Substitutions in an antibody Fv against a DUF4287 protein

The target is a DUF4287 domain-containing protein from Bacteroidota.

Target sequence: MDKALKTMIDNMPKNTGKSLAEWKKLLEEKSFAKHSEGVKYLKTEHNVTHGFANTIVTLSKDQDNSSEDLIENQYNGK

Starting Fv, numbered sequentially along each chain: VH: EVKLHQSGAELVNPGASVKISCKAPGYIFTDYFLEWVKQRPGHGLEWIGEIDGDDGDTNYNEKFKDKATFTADTSSNTAYMQLSSLTSDDSAVYYCAKSPFDYWGQGTTVTVSS VL: DIELTQSPSSMYASLGERVTITCKASQDILLLLNWFQQKPGKSPKTLIYHASMLHDGVPSRFSGSGSGQDYSLIISSLEFEDMGIYYCLQDLDEPITFGGGTKLELK

Predicted complex (target, then binder):
């Protein structure tokens, strides 16, 4: 993992009020179909700043959230 | 490859309006904000605002709130920016881009004649 | 608004030279800084996001570093195709803002 990304994730509780794991769980419960819906939710309901909202939604879909196969399909051209 | 396609160059009179289009791939148009950016020679890049192509929700830079109006047509995956009350300061290249600026349109040159 | 100040505004460099371009923010932008390249007559092309992450297809001679208010774009060994204007962008908070640009010319 890139050091800058690790630092952003490690400092997420300080900078957004919740850890990435906590944000992932919340987004899974909401089941937003679209990136923009997740971003709007974080910005309006939780006062997350624009860039962190994008990062949280991206990382919630990209790595080891919900389903590894589903994420691989979305981001590896399947 | 991701491609955003913008409408062609415009030559317009002061005081008139112009409408620029940006066609995006459907998954980009529906799932991500489309960003609008102004570039003038010697003035760099300025963020105008963004639109959600699916529901039409907008965020404007306060600086451009009275200048630009965004709309979207979901049936054609096309976003629009209208610029009103044109002055020479509005002569620029205008770009659309996918949030978070990882892909850009080719630009649309607007020239406001004197 | 978060202001971004790029340095230098223009520079000349030789092929194979290491080039460093800086971007200073008016406040901590928490690593939410992007770098773009714009060649004459072309649209901007994304190089780096989140301060140090290379965008797909960007040559490995490009790298980014920094934190807080101070960020750098580095070209380890300049190539002819690297001529153009480089911009930083912050997307921590709205309005999204850009640096003033750095024009890189061959010596």
């Amino acid at each position: 993992m890139d050091k800058a990304l690790k630092t952003m994730i490690d400092n997420m509780p300080k900078n957004t009020g919740k850890s990435l794991a906590e944000w992932k769980k919340l987004l899974e419960e909401k089941s937003f179909a679209k990136h923009s819906e997740g971003v709007k939710y974080l910005k309006t309901e939780h006062n997350v700043t624009h860039g962190f909202a994008n990062t949280i939604v991206t990382l919630s879909k990209d790595q080891d959230n919900s389903s590894e196969d589903l994420i691989e399909n979305q981001y590896n051209g399947k | 490859e991701v491609k955003l396609h913008q409408s062609g160059a415009e030559l317009v009179n002061p005081g008139a309006s112009v409408k620029i289009s940006c066609k995006a791939p459907g998954y980009i148009f529906t799932d991500y904000f489309l960003e609008w950016v102004k570039q003038r020679p010697g003035h760099g890049l300025e963020w105008i605002g963004e639109i959600d192509g699916d529901d039409g929700d907008t965020n404007y830079n306060e600086k451009f709130k009275d200048k630009a109006t965004f709309t979207a047509d979901t049936s054609s995956n096309t976003a629009y920016m209208q610029l009103s009350s044109l002055t020479s300061d509005d002569s620029a290249v205008y770009y659309c881009a996918k949030s978070p600026f990882d892909y850009w349109g080719q630009g649309t040159t607007v020239t406001v004649s004197s | 608004d978060i202001e971004l100040t790029q340095s230098p505004s223009s520079m000349y460099a030789s092929l194979g030279e290491r080039v460093t371009i800086t971007c200073k923010a008016s406040q901590d932008i928490l690593l939410l800084l992007n770098w773009f390249q714009q060649k004459p007559g072309k649209s901007p092309k994304t190089l780096i996001y989140h301060a140090s992450m290379l965008h797909d297809g960007v040559p490995s001679r490009f790298s980014g570093s920094g934190s807080g208010q101070d960020y750098s774009l580095i070209i380890s060994s300049l190539e002819f195709e690297d001529m153009g204007i480089y911009y930083c962008l912050q997307d921590l908070d709205e309005p999204i803002t850009f640096g003033g640009g750095t024009k890189l010319e061959l010596k």

All structures and outcomes here come from computational prediction, with no measurement behind them.

Step 1. VH G53P replaces a CDR-H2 glycine that has no steady contact with the target. The predicted verdict is neutral. Proline makes no steady contact either, although small changes appear elsewhere, including a salt bridge from VH D31 to target K34. The loop seems to tolerate a stiffer residue without profiting from it, and the starting design remains the baseline.

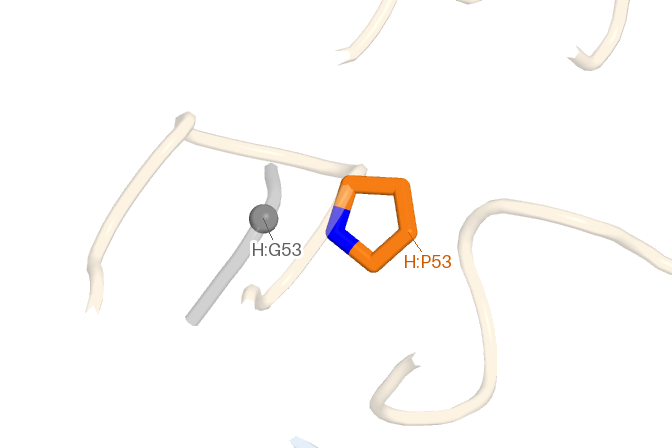
VH G53P, with the old side chain in gray and the new one in orange; target residues, blue in these close-ups, are too distant to be drawn here. Here and below, any dashes link polar atoms that lie close in one sampled model; the discussion ignores those that don't recur across predictions.

Step 2. VL H50F changes a CDR-L2 histidine that rests against target M8. This binder is predicted to be comparable to the baseline. Phenylalanine keeps M8 and also reaches target L5. Either ring appears to suit this hydrophobic patch, and the histidine stays.

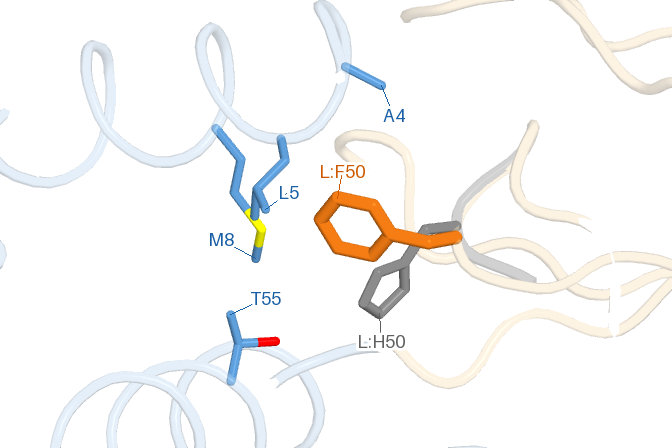
VL H50F near target A4, L5, M8 and T55, with the old binder laid onto the new pose.

Step 3. VL L30K replaces a CDR-L1 leucine lying against target N15 and F52. With lysine in place, the binder is predicted to outperform the baseline, and the substitution is kept. The same two residues are touched, so the contacts do not explain the gain. Possibly lysine's carbon chain preserves the packing while its charged tip is more comfortable in water.

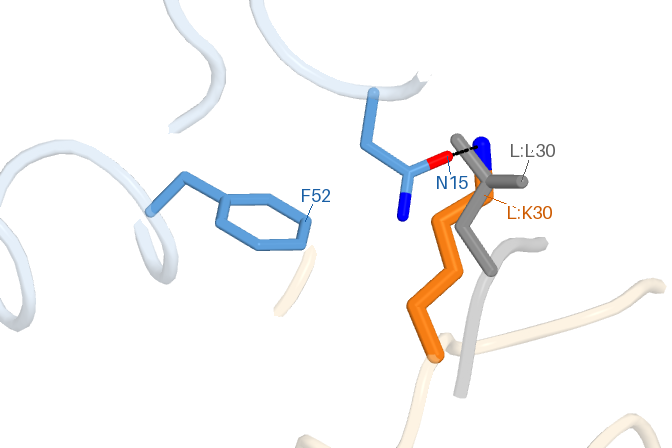
VL L30K beside target N15 and F52.

Step 4. VH D31L/Y32F/D52N alters CDR-H1 and CDR-H2. VH D31 makes a backbone hydrogen bond with target S36, and VH Y32 leans on target H35. VH D52 hydrogen-bonds to S36 and forms a salt bridge with target K40. Predicted affinity falls sharply, and the baseline stands. The Fv adopts a different pose, in which VH L31 and N52 only graze target T58 and VH F32 has no steady partner. Removing a charge that faces K40 is a plausible cause, but the three substitutions cannot be separated.

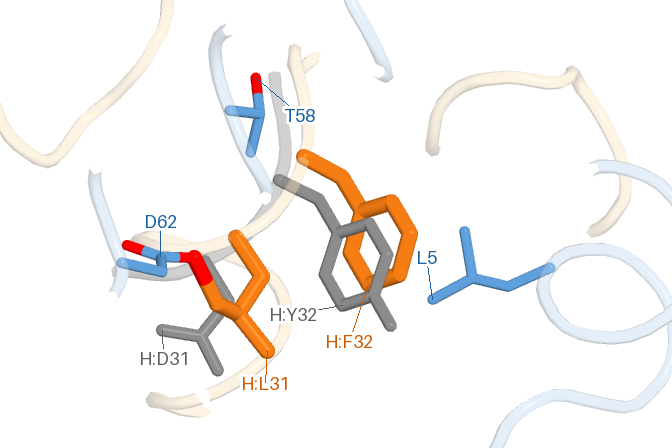
VH Y32F and D31L with target L5, T58 and D62, the old binder laid onto the new pose.

Step 5. VH D31Q comes with VL Y49V/D56S. VH D31 has its backbone bond to target S36, the framework residue VL Y49 covers target I71, E72 and Y75, and VL D56 contacts target N76. Against the baseline, the prediction is equivalent, so none is kept. VH Q31 retains the S36 bond, which needs no particular side chain. VL V49 touches only Y75, and VL S56 makes a backbone hydrogen bond to E72. This region seems to allow some trimming, unless the effects cancel.

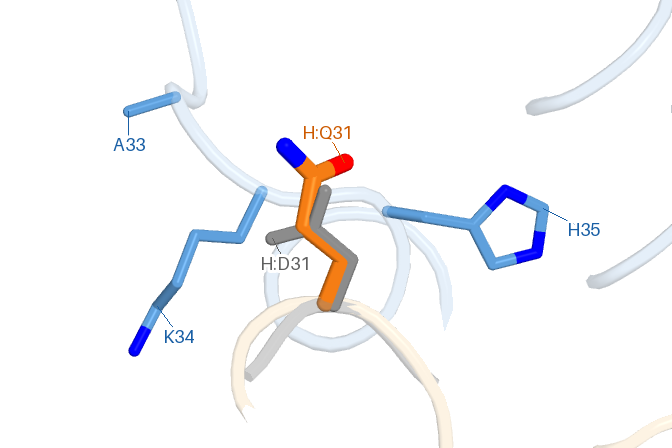
VH D31Q near target A33, K34 and H35.

Step 6. VL H55Y changes a CDR-L2 histidine that lies against target Y75 and hydrogen-bonds to its backbone and to target N76. The substitution is predicted to leave binding unchanged and is set aside. Tyrosine preserves both interactions with Y75 but lacks the bond to N76, suggesting that this bond contributes little.

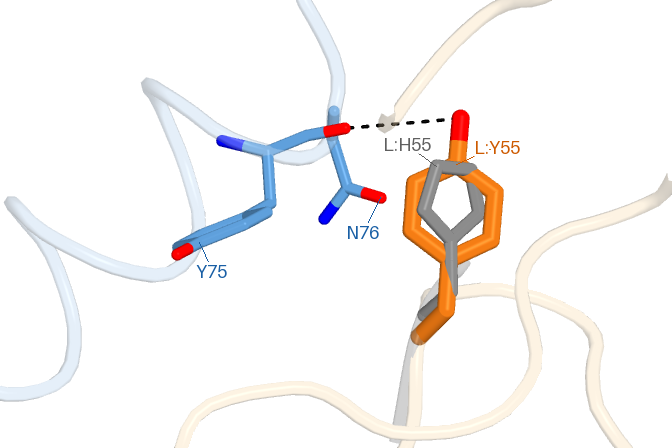
VL H55Y beside target Y75 and N76.

Step 7. VH T30D/D31A comes with VL K30N. VH T30 only brushes target K34 and S36, VH D31 bonds to S36 through its backbone, and VL K30 lies against target N15 and F52. The computed verdict is a loss, and the baseline holds. VH D30 merely brushes K34, and VH A31 keeps the S36 bond. VL N30 still touches F52 and hydrogen-bonds to N15, but VL contacts with target T7 and M8 disappear. Looser packing there may be responsible, though no single substitution can be blamed.

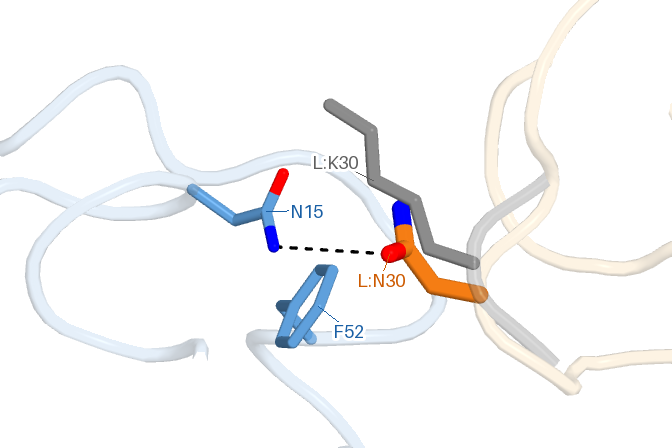
VL K30N beside target N15 and F52.

Step 8. VL L32F replaces a CDR-L1 leucine set against target M8, G51 and F52. This binder is predicted to be stronger and becomes the baseline. Phenylalanine has the same partners, but its broad ring probably fills the space better, since glycine leaves room and methionine and phenylalanine offer nonpolar surface. Elsewhere, VL D91 gains a hydrogen bond to target Y75, while VH D31 loses its bond to target S36.

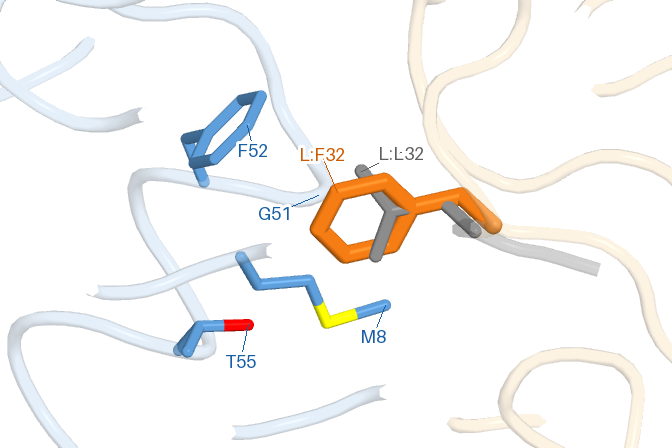
VL L32F among target M8, G51, F52 and T55.

Step 9. VH Y103F comes with VL L31M/H55T. VH Y103 touches target N76, VL L31 covers target A4, T7 and M8, and VL H55 hydrogen-bonds to the backbone of target Y75. With all three in place, the binder is predicted to match the baseline, and they are dropped. VH F103 adds target G77, VL M31 keeps only A4, and VL T55 is left grazing Y75 and N76. These positions may be tolerant, or small gains may offset small losses.

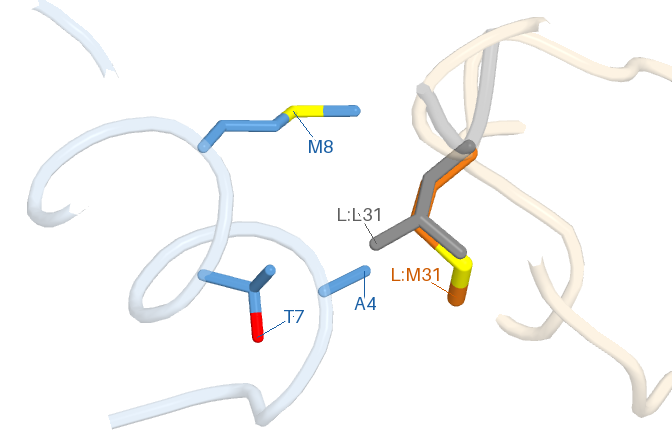
VL L31M near target A4, T7 and M8.

Step 10. VL D91F replaces a CDR-L3 aspartate that hydrogen-bonds to target Y75 and, backbone to backbone, to target G51. Predicted affinity drops, so the aspartate stays. The G51 bond survives, but phenylalanine cannot hydrogen-bond to Y75, and VL L31 loses contact with target T7. This spot probably suits a small polar acceptor better than a bulky ring.

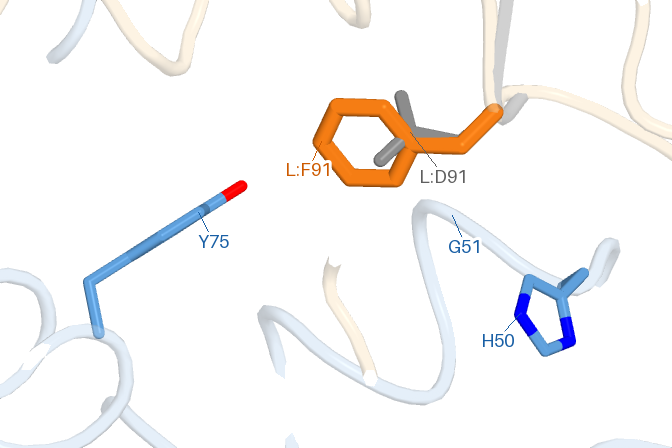
VL D91F near target H50, G51 and Y75.

Step 11. VL M53S shortens a CDR-L2 methionine that touches target D2. Compared with the baseline, modelled binding is equivalent, and methionine is retained. Serine hardly reaches D2, so this contact near the start of the target chain appears dispensable.

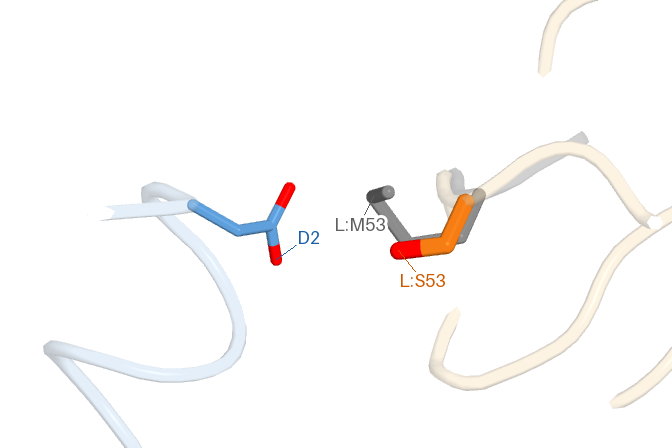
VL M53S near target D2.

Step 12. VH D54N removes the charge from a CDR-H2 aspartate resting against target K34. The calculation predicts no real change in binding, and the baseline stays. Asparagine is similar in shape and still touches K34, which suggests that this particular negative charge matters little.

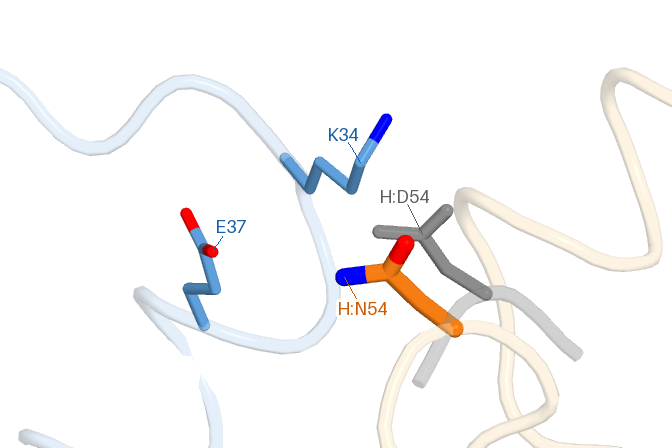
VH D54N near target K34 and E37.

Step 13. VH L34M/P100F comes with VL D93A. VH L34 has no steady target contact, VH P100 in CDR-H3 touches target Y75, and VL D93 touches target T49. The predicted verdict is a gain, and all three are carried forward. VH F100 spans target H35, N54, Q74 and Y75, while VH M34 remains out of contact and VL A93 just brushes target H50. VH D31 regains its bond to target S36, and VH Y32 touches H35 again and hydrogen-bonds to Q74. A ring bridging several parts of the target is an appealing explanation, but it is not tested alone.

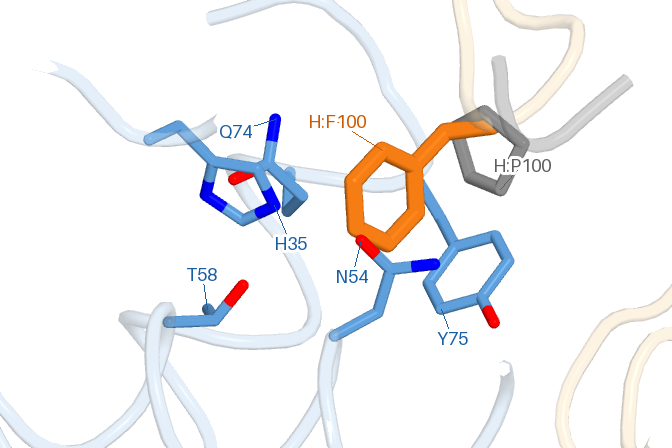
VH P100F among target H35, N54, T58, Q74 and Y75.

Step 14. VH D31S changes the aspartate whose backbone bonds to target S36. The resulting binder is predicted to be comparable to the baseline and is not adopted. Serine keeps that bond and adds another backbone hydrogen bond to S36. As with glutamine in step 5, the aspartate side chain seems replaceable.

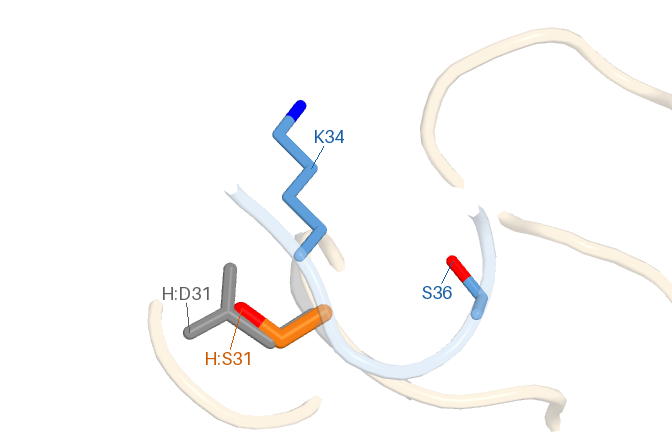
VH D31S near target K34 and S36.

Step 15. VL F32I replaces the ring lying against target M8, G51 and F52. With isoleucine there, the binder is predicted to underperform the baseline, so phenylalanine stays. The same three partners remain, while VH D102 loses its contacts with target G77. Together with step 8, this suggests that a flat aromatic ring fits here better than a smaller, branched side chain.

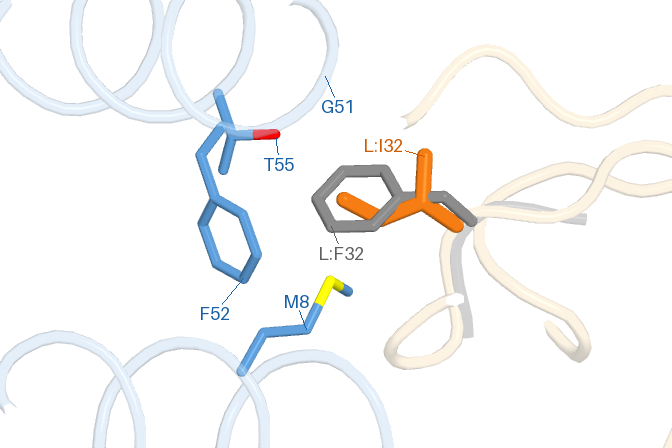
VL F32I among target M8, G51, F52 and T55.

Step 16. VH D102G comes with VL F32L/E94Q. VH D102 hydrogen-bonds to the backbone of target G77, and VL F32 sits against target M8, G51 and F52. VL E94 forms a salt bridge with target K43 and a hydrogen bond with target H50. Predicted affinity falls steeply, and the baseline is kept. VH G102 only grazes target Y75, and VL L32 keeps the same partners. VL Q94 hydrogen-bonds to K43, but neither it nor VH E50 now forms a salt bridge there. Step 8 suggests that reverting to leucine explains part of the loss, and the missing acidic groups may add to it.

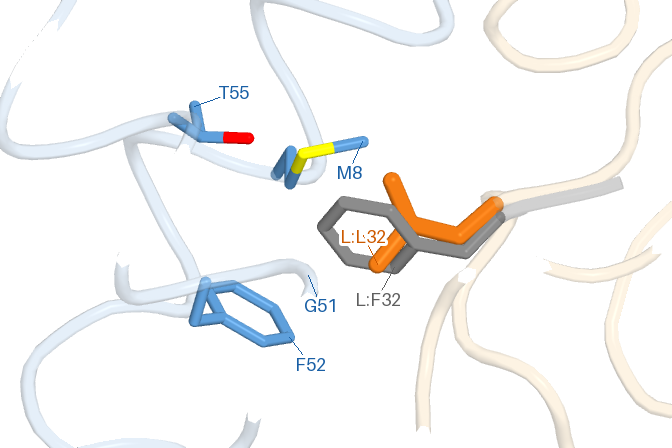
VL F32L among target M8, G51, F52 and T55.

The best design overall is the one from step 13, carrying VH L34M/P100F and VL L30K/L32F/D93A. It is predicted to bind far better than the starting Fv, with a confidently modelled interface.

Final sequence: VH: EVKLHQSGAELVNPGASVKISCKAPGYIFTDYFMEWVKQRPGHGLEWIGEIDGDDGDTNYNEKFKDKATFTADTSSNTAYMQLSSLTSDDSAVYYCAKSFFDYWGQGTTVTVSS VL: DIELTQSPSSMYASLGERVTITCKASQDIKLFLNWFQQKPGKSPKTLIYHASMLHDGVPSRFSGSGSGQDYSLIISSLEFEDMGIYYCLQDLAEPITFGGGTKLELK

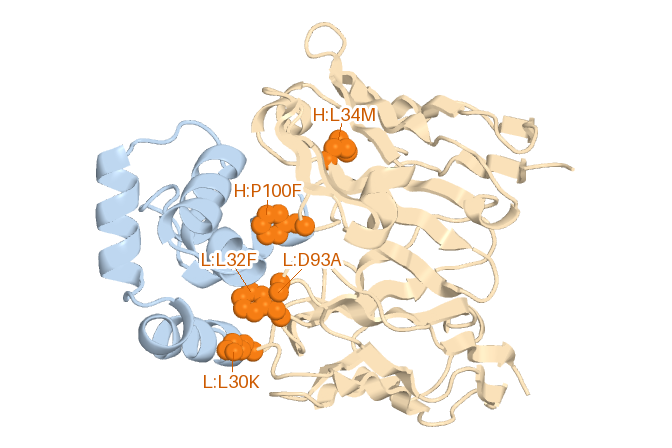
The final complex, with the target in pale blue, the binder in pale orange and side chains that differ from the start as orange spheres.

The predictions most clearly favor an aromatic ring at VL 32, against target M8, G51 and F52. They also favor lysine over leucine at VL 30, beside target N15 and F52, and aspartate over phenylalanine at VL 91, facing target Y75. Phenylalanine at VH 100, reaching target H35, N54, Q74 and Y75, is supported only as part of a group.

Around this packing, the modelled interface pairs target K40 with VH D52, D55 and D57, and target K43 with VH E50 and VL E94. The backbone of VL 91 and 92 bonds to target T49 through G51, and VH D102 holds target G77. Both large predicted losses involve removing acidic groups from this network, although always alongside other substitutions. VH 31, 53 and 54 and VL 50, 53 and 55 each accept a single substitution with little predicted effect.

The predictions therefore favor keeping the acids that face target K40 and K43, and avoiding a smaller aliphatic residue at VL 32 or a bulky nonpolar one at VL 91.